# Designing a minibinder for the Obg domain

The target is the Obg domain of the GTPase Obg from *Ralstonia pickettii*. Its site combines an exposed strand, several hydrophobic side chains and neighbouring loops that carry charged residues.

Target sequence: MKFIDEARIEVIAGDGGNGSASMRREKFVPFGGPDGGDGGRGGSVWAVADRNINTLIDYRFAKKHLARNGENGRGADCYGAAGDDITLRMPVGTAIYDADTEELIADLTIDGQRLCLAQGGEGGWGNIHFKSSTNRAPRQKTDGKAGERRNLRLELKVL

The starting binder, 83 residues long: DDLAALKKAADFLWRKARELADEHGYEASDDLTVVDEDDDFDYSRVTPDTEVDVTIEEDGDDALVRLVVGGLRVVIPARRRRQ

The two are predicted to dock like this:
């Protein structure tokens, strides 16, 4: 007879923010050049082993865990803030599986062991990146990338 | 589409949590956890006009903001603000 503590959760990392296609505005200069900042990275979702936690019971009721998106870039060289990462604390001895494929992703065996469960999306580039001698006022920018989304099964063997 | 609606609803709920946490001297985190939801919960129904039950449970330097909207239950941790 097995004594297994299990939970199924969804982890949703944040999207990257978009880059900005802004132009610098100066009173006495008719064209000030590009000043659009990058979007921030989306927040990632982490797992951390914690020896003071002995059960997965909180995760049986906590179905979805979301990190924030990165902010969009703005003009005046203002870069978007990164979304904060979130950390899911779990017992030492927790095995983490992809719930859709049943592939083992990681086994948390050491107190303080840290693992990225879902990576935040990269921020987009502002128009500053597209400036060149032949394109001194670019209107190009890129969008932020989607963050990862995963369904997970957590498993803790209880002795 | 469902993910976009979820993220929009989450942003609204984060704002509600920050308002209440700020009133009590706490800074709400960006950690949003769905602790219960109906199978077919429609996140697009969460709008600025929607009634949200928001409560805060304080425990020293830590607090937990709970938000309830119909068949959705969400928690957001908060930490005591330093001055």
């Amino acid at each position: 007879m097995k004594f297994i503590d299990e939970a199924r959760i969804e982890v949703i990392a944040g999207d990257g923010g978009n880059g900005s296609a802004s132009m610098r505005r100066e009173k006495f200069v008719p064209f000030g050049g590009p000043d659009g900042g990058d979007g921030g990275r989306g927040g990632s979702v982490w797992a951390v082993a914690d020896r003071n936690i002995n059960t997965l019971i909180d995760y049986r009721f906590a179905k979805k865990h979301l990190a924030r998106n990165g902010e969009n870039g703005r003009g005046a060289d203002c870069y978007g803030a990164a979304g904060d990462d979130i950390t899911l604390r779990m017992p030492v001895g927790t095995a983490i599986y992809d719930a859709d494929t049943e592939e083992l992703i990681a086994d948390l065996t050491i107190d303080g062991q840290r693992l990225c469960l879902a990576q935040g999306g990269e921020g987009g580039w502002g128009n500053i990146h597209f400036k060149s001698s032949t394109n001194r006022a670019p209107r190009q920018k890129t969008d932020g990338k989607a963050g990862e989304r995963r369904n997970l099964r957590l498993e803790l063997k209880v002795l | 589409d469902d993910l976009a609606a979820l993220k929009k609803a989450a942003d609204f709920l984060w704002r509600k949590a920050r308002e209440l946490a700020d009133e009590h001297g706490y800074e709400a985190s960006d950690d949003l956890t769905v602790v219960d939801e109906d199978d077919d919960f429609d996140y697009s129904r969460v709008t600025p006009d929607t009634e949200v039950d928001v409560t805060i449970e304080e425990d020293g330097d830590d607090a937990l903001v709970r938000l309830v909207v119909g068949g959705l239950r969400v928690v957001i941790p908060a930490r005591r603000r330093r001055q």

Nothing here is measured in an experiment: structures and binding effects alike are computed. Each variant is made from, and compared with, the best binder so far, called the working design. All mutations are in the binder.

## The first helix and the pairing strand

Binder Leu3, in the first helix, rests against target Ile12 and Arg149. Binder Val35 grazes target Phe61, while binder Glu58 has no steady partner. Is the L3D, V35I, E58R variant worth pursuing for binding?

Prediction: Not for binding; it is about unchanged. The variant's position on the target is uncertain, so contacts cannot explain the result.

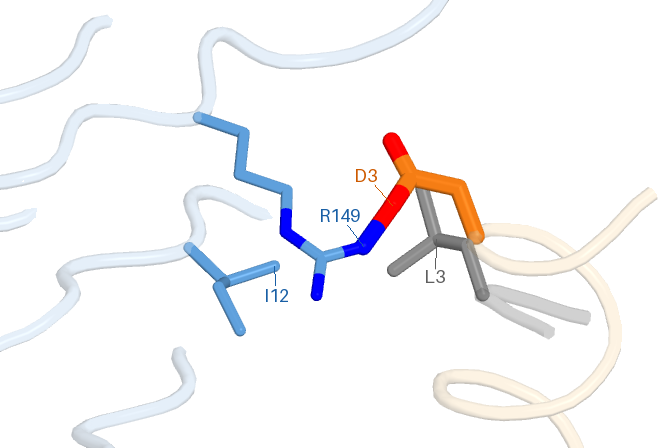
L3D beside target Ile12 and Arg149, with the old side chain gray, the new one orange and target residues blue. Only one of the repeated predictions is pictured each time, with dashes for its possible hydrogen bonds; the description keeps to bonds found in a majority of the models.

Val35 sits in the binder's second strand, which pairs with the target, and only brushes target Phe61. V35L would impair recognition of the target: true?

Prediction: Not true; recognition stays steady. Leucine skims target Phe61, Ala62 and Lys63, probably too lightly to matter.

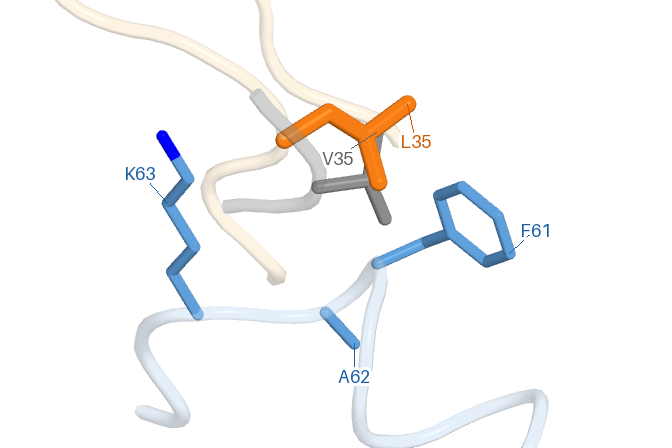
V35L with target Phe61, Ala62 and Lys63.

Trp14, in the binder's first helix, lies against target Arg68. Is this binder improved by W14R?

Prediction: It appears not; little changes. Arginine keeps that contact and hydrogen-bonds to the backbone of target Leu66 and Ala67. These bonds may merely offset losing the aromatic ring and bringing positive charges together.

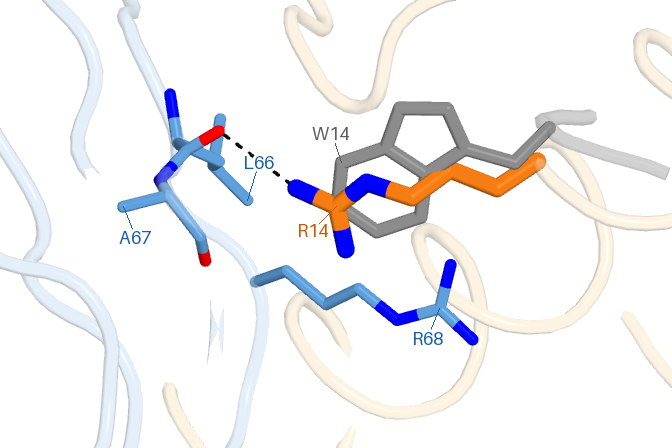
W14R with target Leu66, Ala67 and Arg68.

Glu37, in the binder's pairing strand, forms a salt bridge with target Lys64. Does E37Q help, hurt, or make no difference?

Prediction: It hurts. No reliable bound arrangement emerges, but glutamine is similar in size and uncharged, which suggests that the negative charge matters.

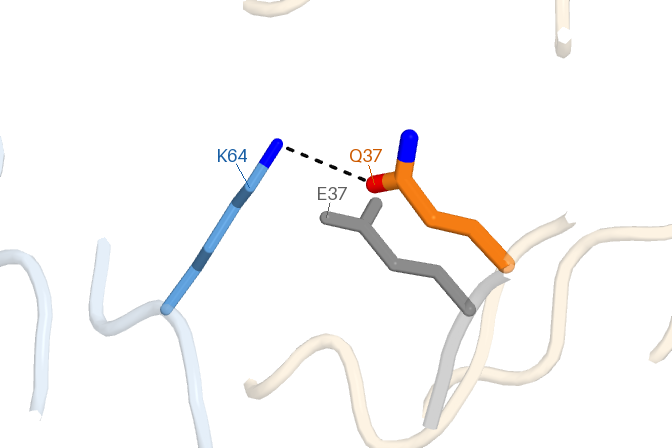
E37Q with target Lys64.

In the same strand, binder Leu32 shares a backbone hydrogen bond with target Leu66. True or false: does L32F strengthen binding?

Prediction: False; binding is essentially unchanged. The backbone bond survives and the ring meets target Leu66, but binder Asp30 loses its salt bridge to target Arg68, perhaps cancelling the gain.

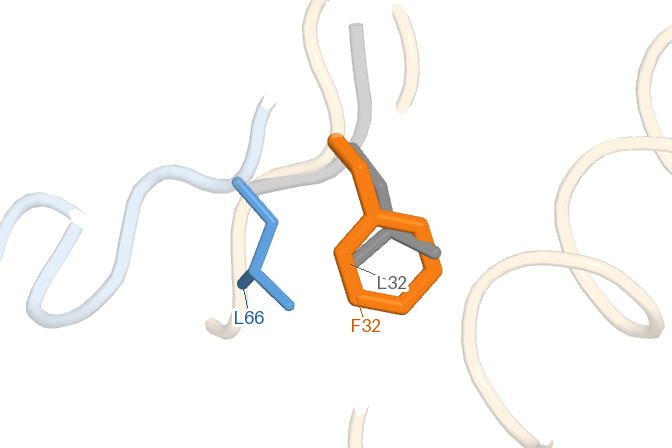
L32F with target Leu66.

Binder Val34 pairs its backbone with target Lys63 and Lys64 and leans against the latter. Is the V34W variant worth pursuing for binding?

Prediction: No, it binds slightly worse. Its contacts are uncertain, though bulky tryptophan may suit the paired strands less well than valine, a natural strand former.

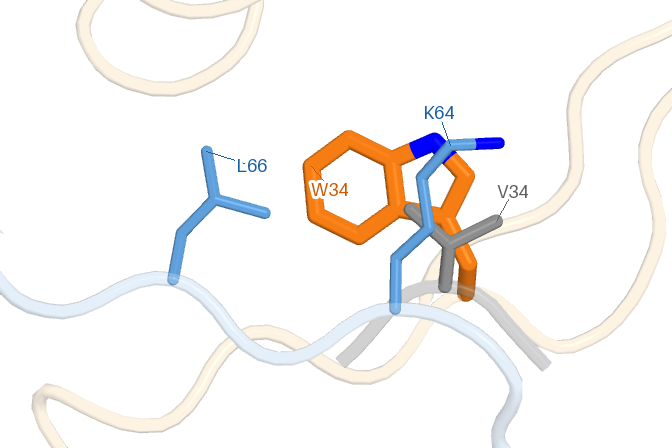
V34W with target Lys64 and Leu66.

## The binder's loops and their neighbours

Binder Asp31, in the loop just before the pairing strand, scarcely reaches target Leu66 and Ile86. D31L would impair recognition of the target: true?

Prediction: Not true; recognition improves greatly. Leucine nestles against target His65, Ile86 and Leu88. This largely nonpolar patch probably favors a side chain that sheds water easily over a charged one. D31L enters the working design.

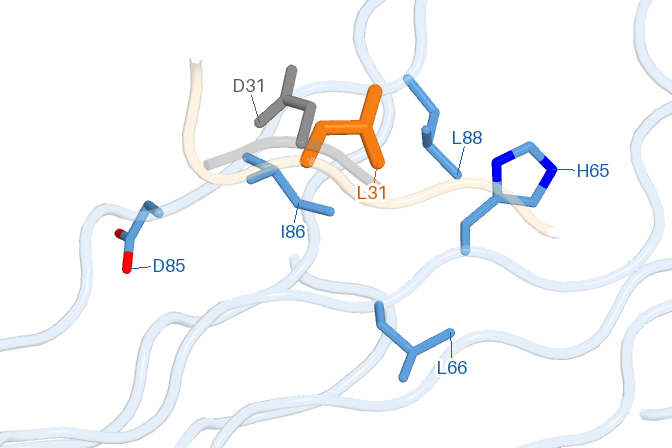
D31L with target His65, Leu66, Asp85, Ile86 and Leu88.

Binder loop residues Asp39, Thr50 and Glu51 make no lasting contact with the target. Is this binder improved by D39E, T50S and E51D together?

Prediction: It appears so, slightly. The replacements make no steady contact either, leaving the gain unexplained. All three are carried forward.

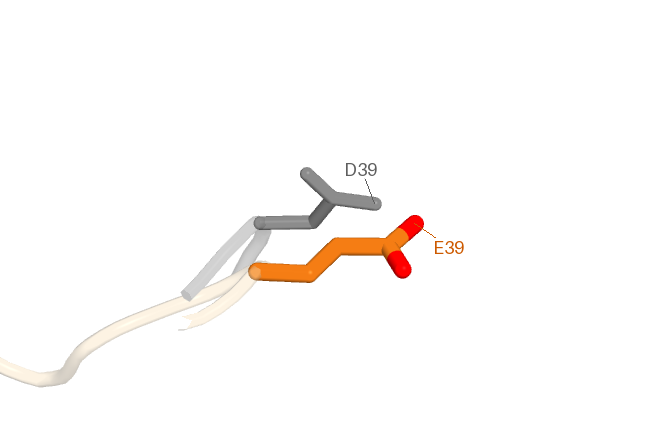
D39E, with no target residue near enough to draw.

In the working design, helix residue Lys7 forms a salt bridge with target Asp15 and a hydrogen bond to the backbone of target Ala13. Binder Asp30 touches target Arg68 and bonds to the backbone of target Asp84. Binder Thr33 meets target Ala62 and hydrogen-bonds to target His65. How do K7Y, D30E and T33N rate together: helpful, harmful or neutral?

Prediction: Very harmful. The variant cannot be placed with confidence. Losing the lysine's charge is a plausible cause, but no single mutation can be blamed.

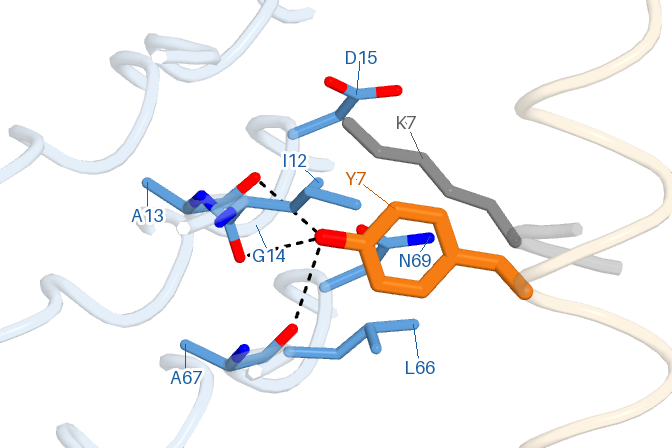
K7Y with target residues including Ala13, Asp15 and Asn69.

Binder Leu31 lies against target Ile86 and Leu88. True or false: does L31V strengthen binding?

Prediction: False; binding gets far weaker. There is no dependable picture of the complex, but valine is shorter and branches nearer the backbone, so reach and shape may matter alongside hydrophobicity.

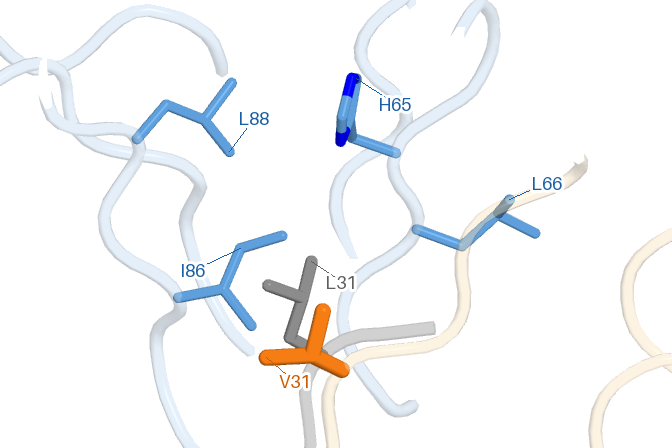
L31V with target His65, Leu66, Ile86 and Leu88.

Binder Leu3 contacts target Ile12 and Arg149, binder Lys7 engages target Ala13 and Asp15, and binder Leu31 covers target Ile86 and Leu88. Is the L3D, K7H, L31S variant worth pursuing for binding?

Prediction: No, it binds far worse. Asp3 forms a salt bridge with target Arg149 but approaches the like charge of target Asp15. His7 bonds to target Asn69 in place of the lysine's partners, and Ser31 retains only target Ile86. The new polar contacts apparently cannot repay the combined losses.

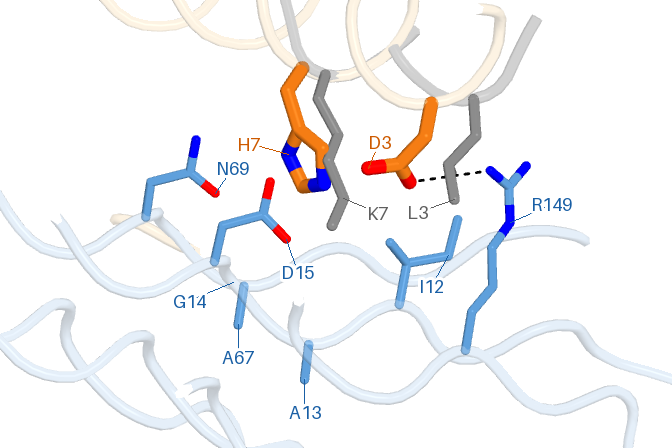
K7H and L3D with target residues including Ile12, Asp15, Asn69 and Arg149.

Unlike Leu31 on the target's Ile86 and Leu88 patch, binder Ser50 and Asp51 have no steady target partners. Reverting all three with L31D, S50T and D51E would impair recognition: true?

Prediction: True, recognition is badly impaired. Asp31 touches only target Ile86, and neighbouring binder residues lose hydrogen bonds to target Asp84 and His65. Position 31 is the likeliest cause, given the effect of D31L alone.

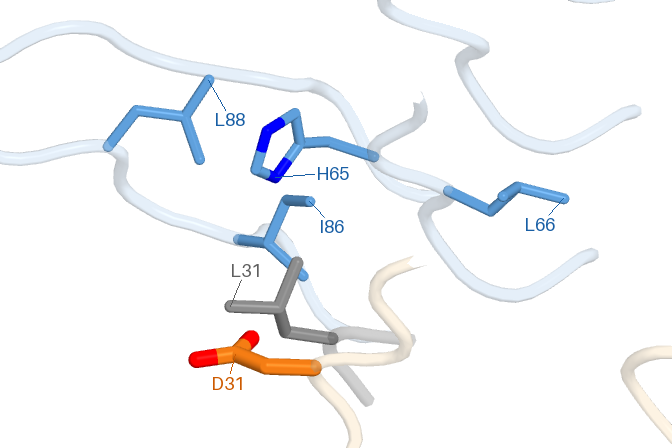
L31D with target His65, Leu66, Ile86 and Leu88.

## Around target Leu66

Leu6, in the binder's first helix, presses against target Leu66. Is this binder improved by L6Y?

Prediction: It appears not; binding worsens sharply. The new contacts are unresolved, but tyrosine may be too large or too polar for this spot.

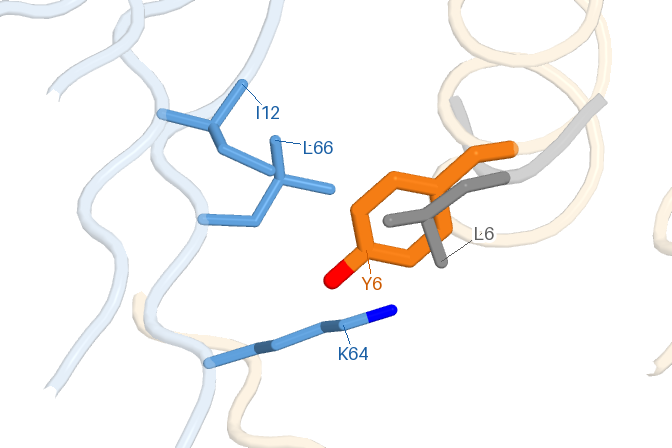
L6Y with target Ile12, Lys64 and Leu66.

L6D puts a charge in place of that same contact with target Leu66. Does it help, hurt, or make no difference?

Prediction: It hurts greatly. Binder Asp6 forms a salt bridge with target Arg149, while binder Leu3 leaves target Ile12 and binder Lys7 leaves target Asp15. Leucine probably helps seat the helix in a way the new charge pair cannot.

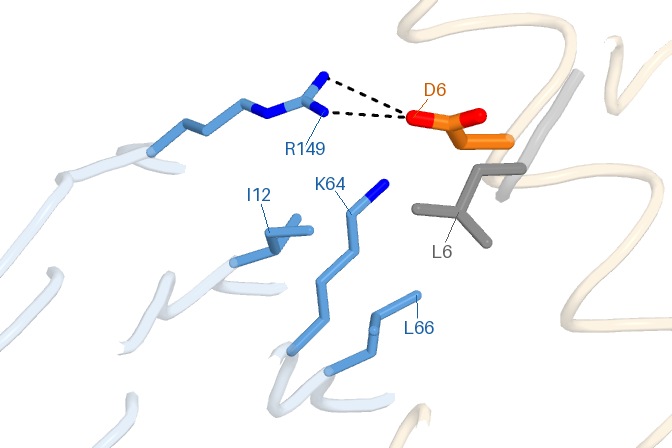
L6D with target Ile12, Lys64, Leu66 and Arg149.

Binder Leu32 now rests on target Leu66 as well as bonding to its backbone. True or false: does L32Y strengthen binding?

Prediction: False; binding gets much weaker. No trustworthy arrangement is available to inspect. Since phenylalanine is tolerated, the hydroxyl may be at fault, although that comparison comes from an earlier working design.

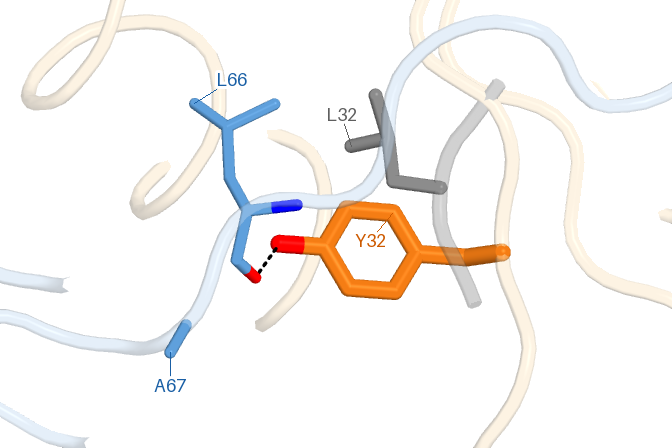
L32Y with target Leu66 and Ala67, the old binder overlaid on the new pose.

## Along the pairing strand

Binder Asp30 contacts target Arg68 and Asp84, binder Thr33 hydrogen-bonds to target His65, and binder loop residue Ser44 has no steady target contact. Is the D30E, T33V, S44E variant worth pursuing for binding?

Prediction: No, it binds worse. Glu30 keeps the aspartate's contacts. Val33 still touches target Ala62 and His65 but lacks the hydroxyl for the hydrogen bond. That loss may explain the decline, though it is not tested alone.

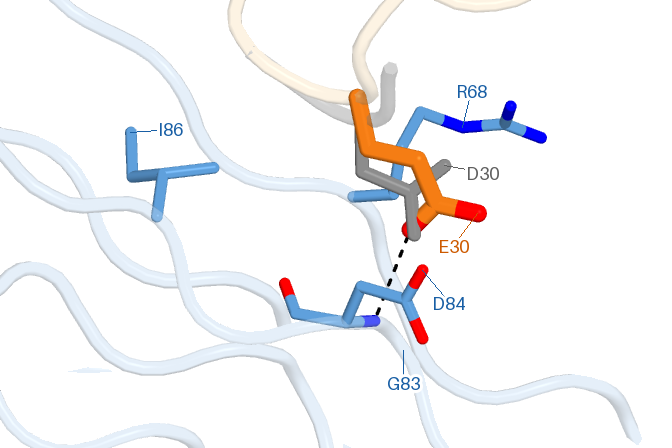
D30E with target Arg68, Gly83, Asp84 and Ile86.

Binder Val35 makes only glancing contact with target Phe61 and Ala62. V35M would impair recognition of the target: true?

Prediction: Not true; recognition improves slightly. Methionine settles against both residues, and binder Asp30 regains its salt bridge to target Arg68. A long, flexible side chain may reach a surface that branched valine and leucine only skim. V35M is kept.

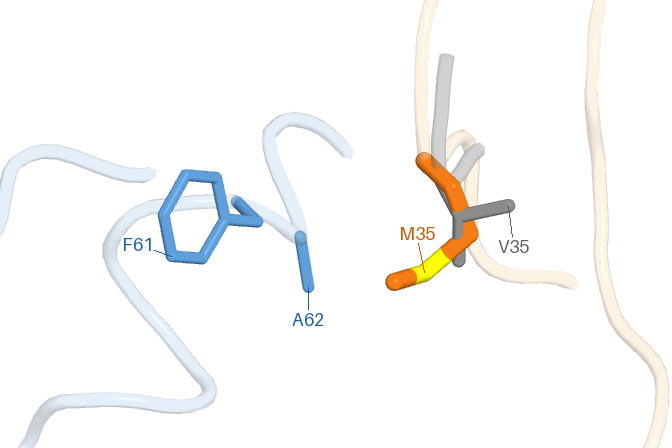
V35M with target Phe61 and Ala62.

## The whole interface

The best design overall carries D31L, V35M, D39E, T50S and E51D. It is predicted to bind far better than the start, with a confidently modelled interface.

Final sequence: DDLAALKKAADFLWRKARELADEHGYEASDLLTVMDEDEDFDYSRVTPDSDVDVTIEEDGDDALVRLVVGGLRVVIPARRRRQ

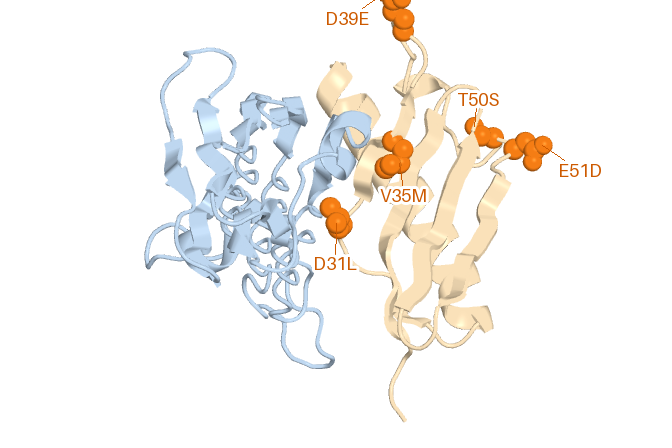
The final complex, with the target pale blue, the binder pale orange and side chains that differ from the start as orange spheres.

The predictions favor a binder strand whose Leu32 and Val34 pair with the backbone of target Lys63, Lys64 and Leu66, flanked by well-fitted hydrophobic side chains. The clearest preference is for leucine at binder position 31, facing the patch around target Ile86. Leucine is also favored at position 6, against target Leu66, and methionine at 35 adds a little beside target Phe61.

Among polar contacts, the predictions favor a negative charge at binder position 37, opposite target Lys64. Binder Lys7 and Thr33 also look worth keeping for target Asp15 and His65, respectively, although that evidence comes from combined mutations.

The computed results argue against aspartate or valine at binder position 31, aspartate or tyrosine at 6, tyrosine at 32, glutamine at 37 and, more mildly, tryptophan at 34.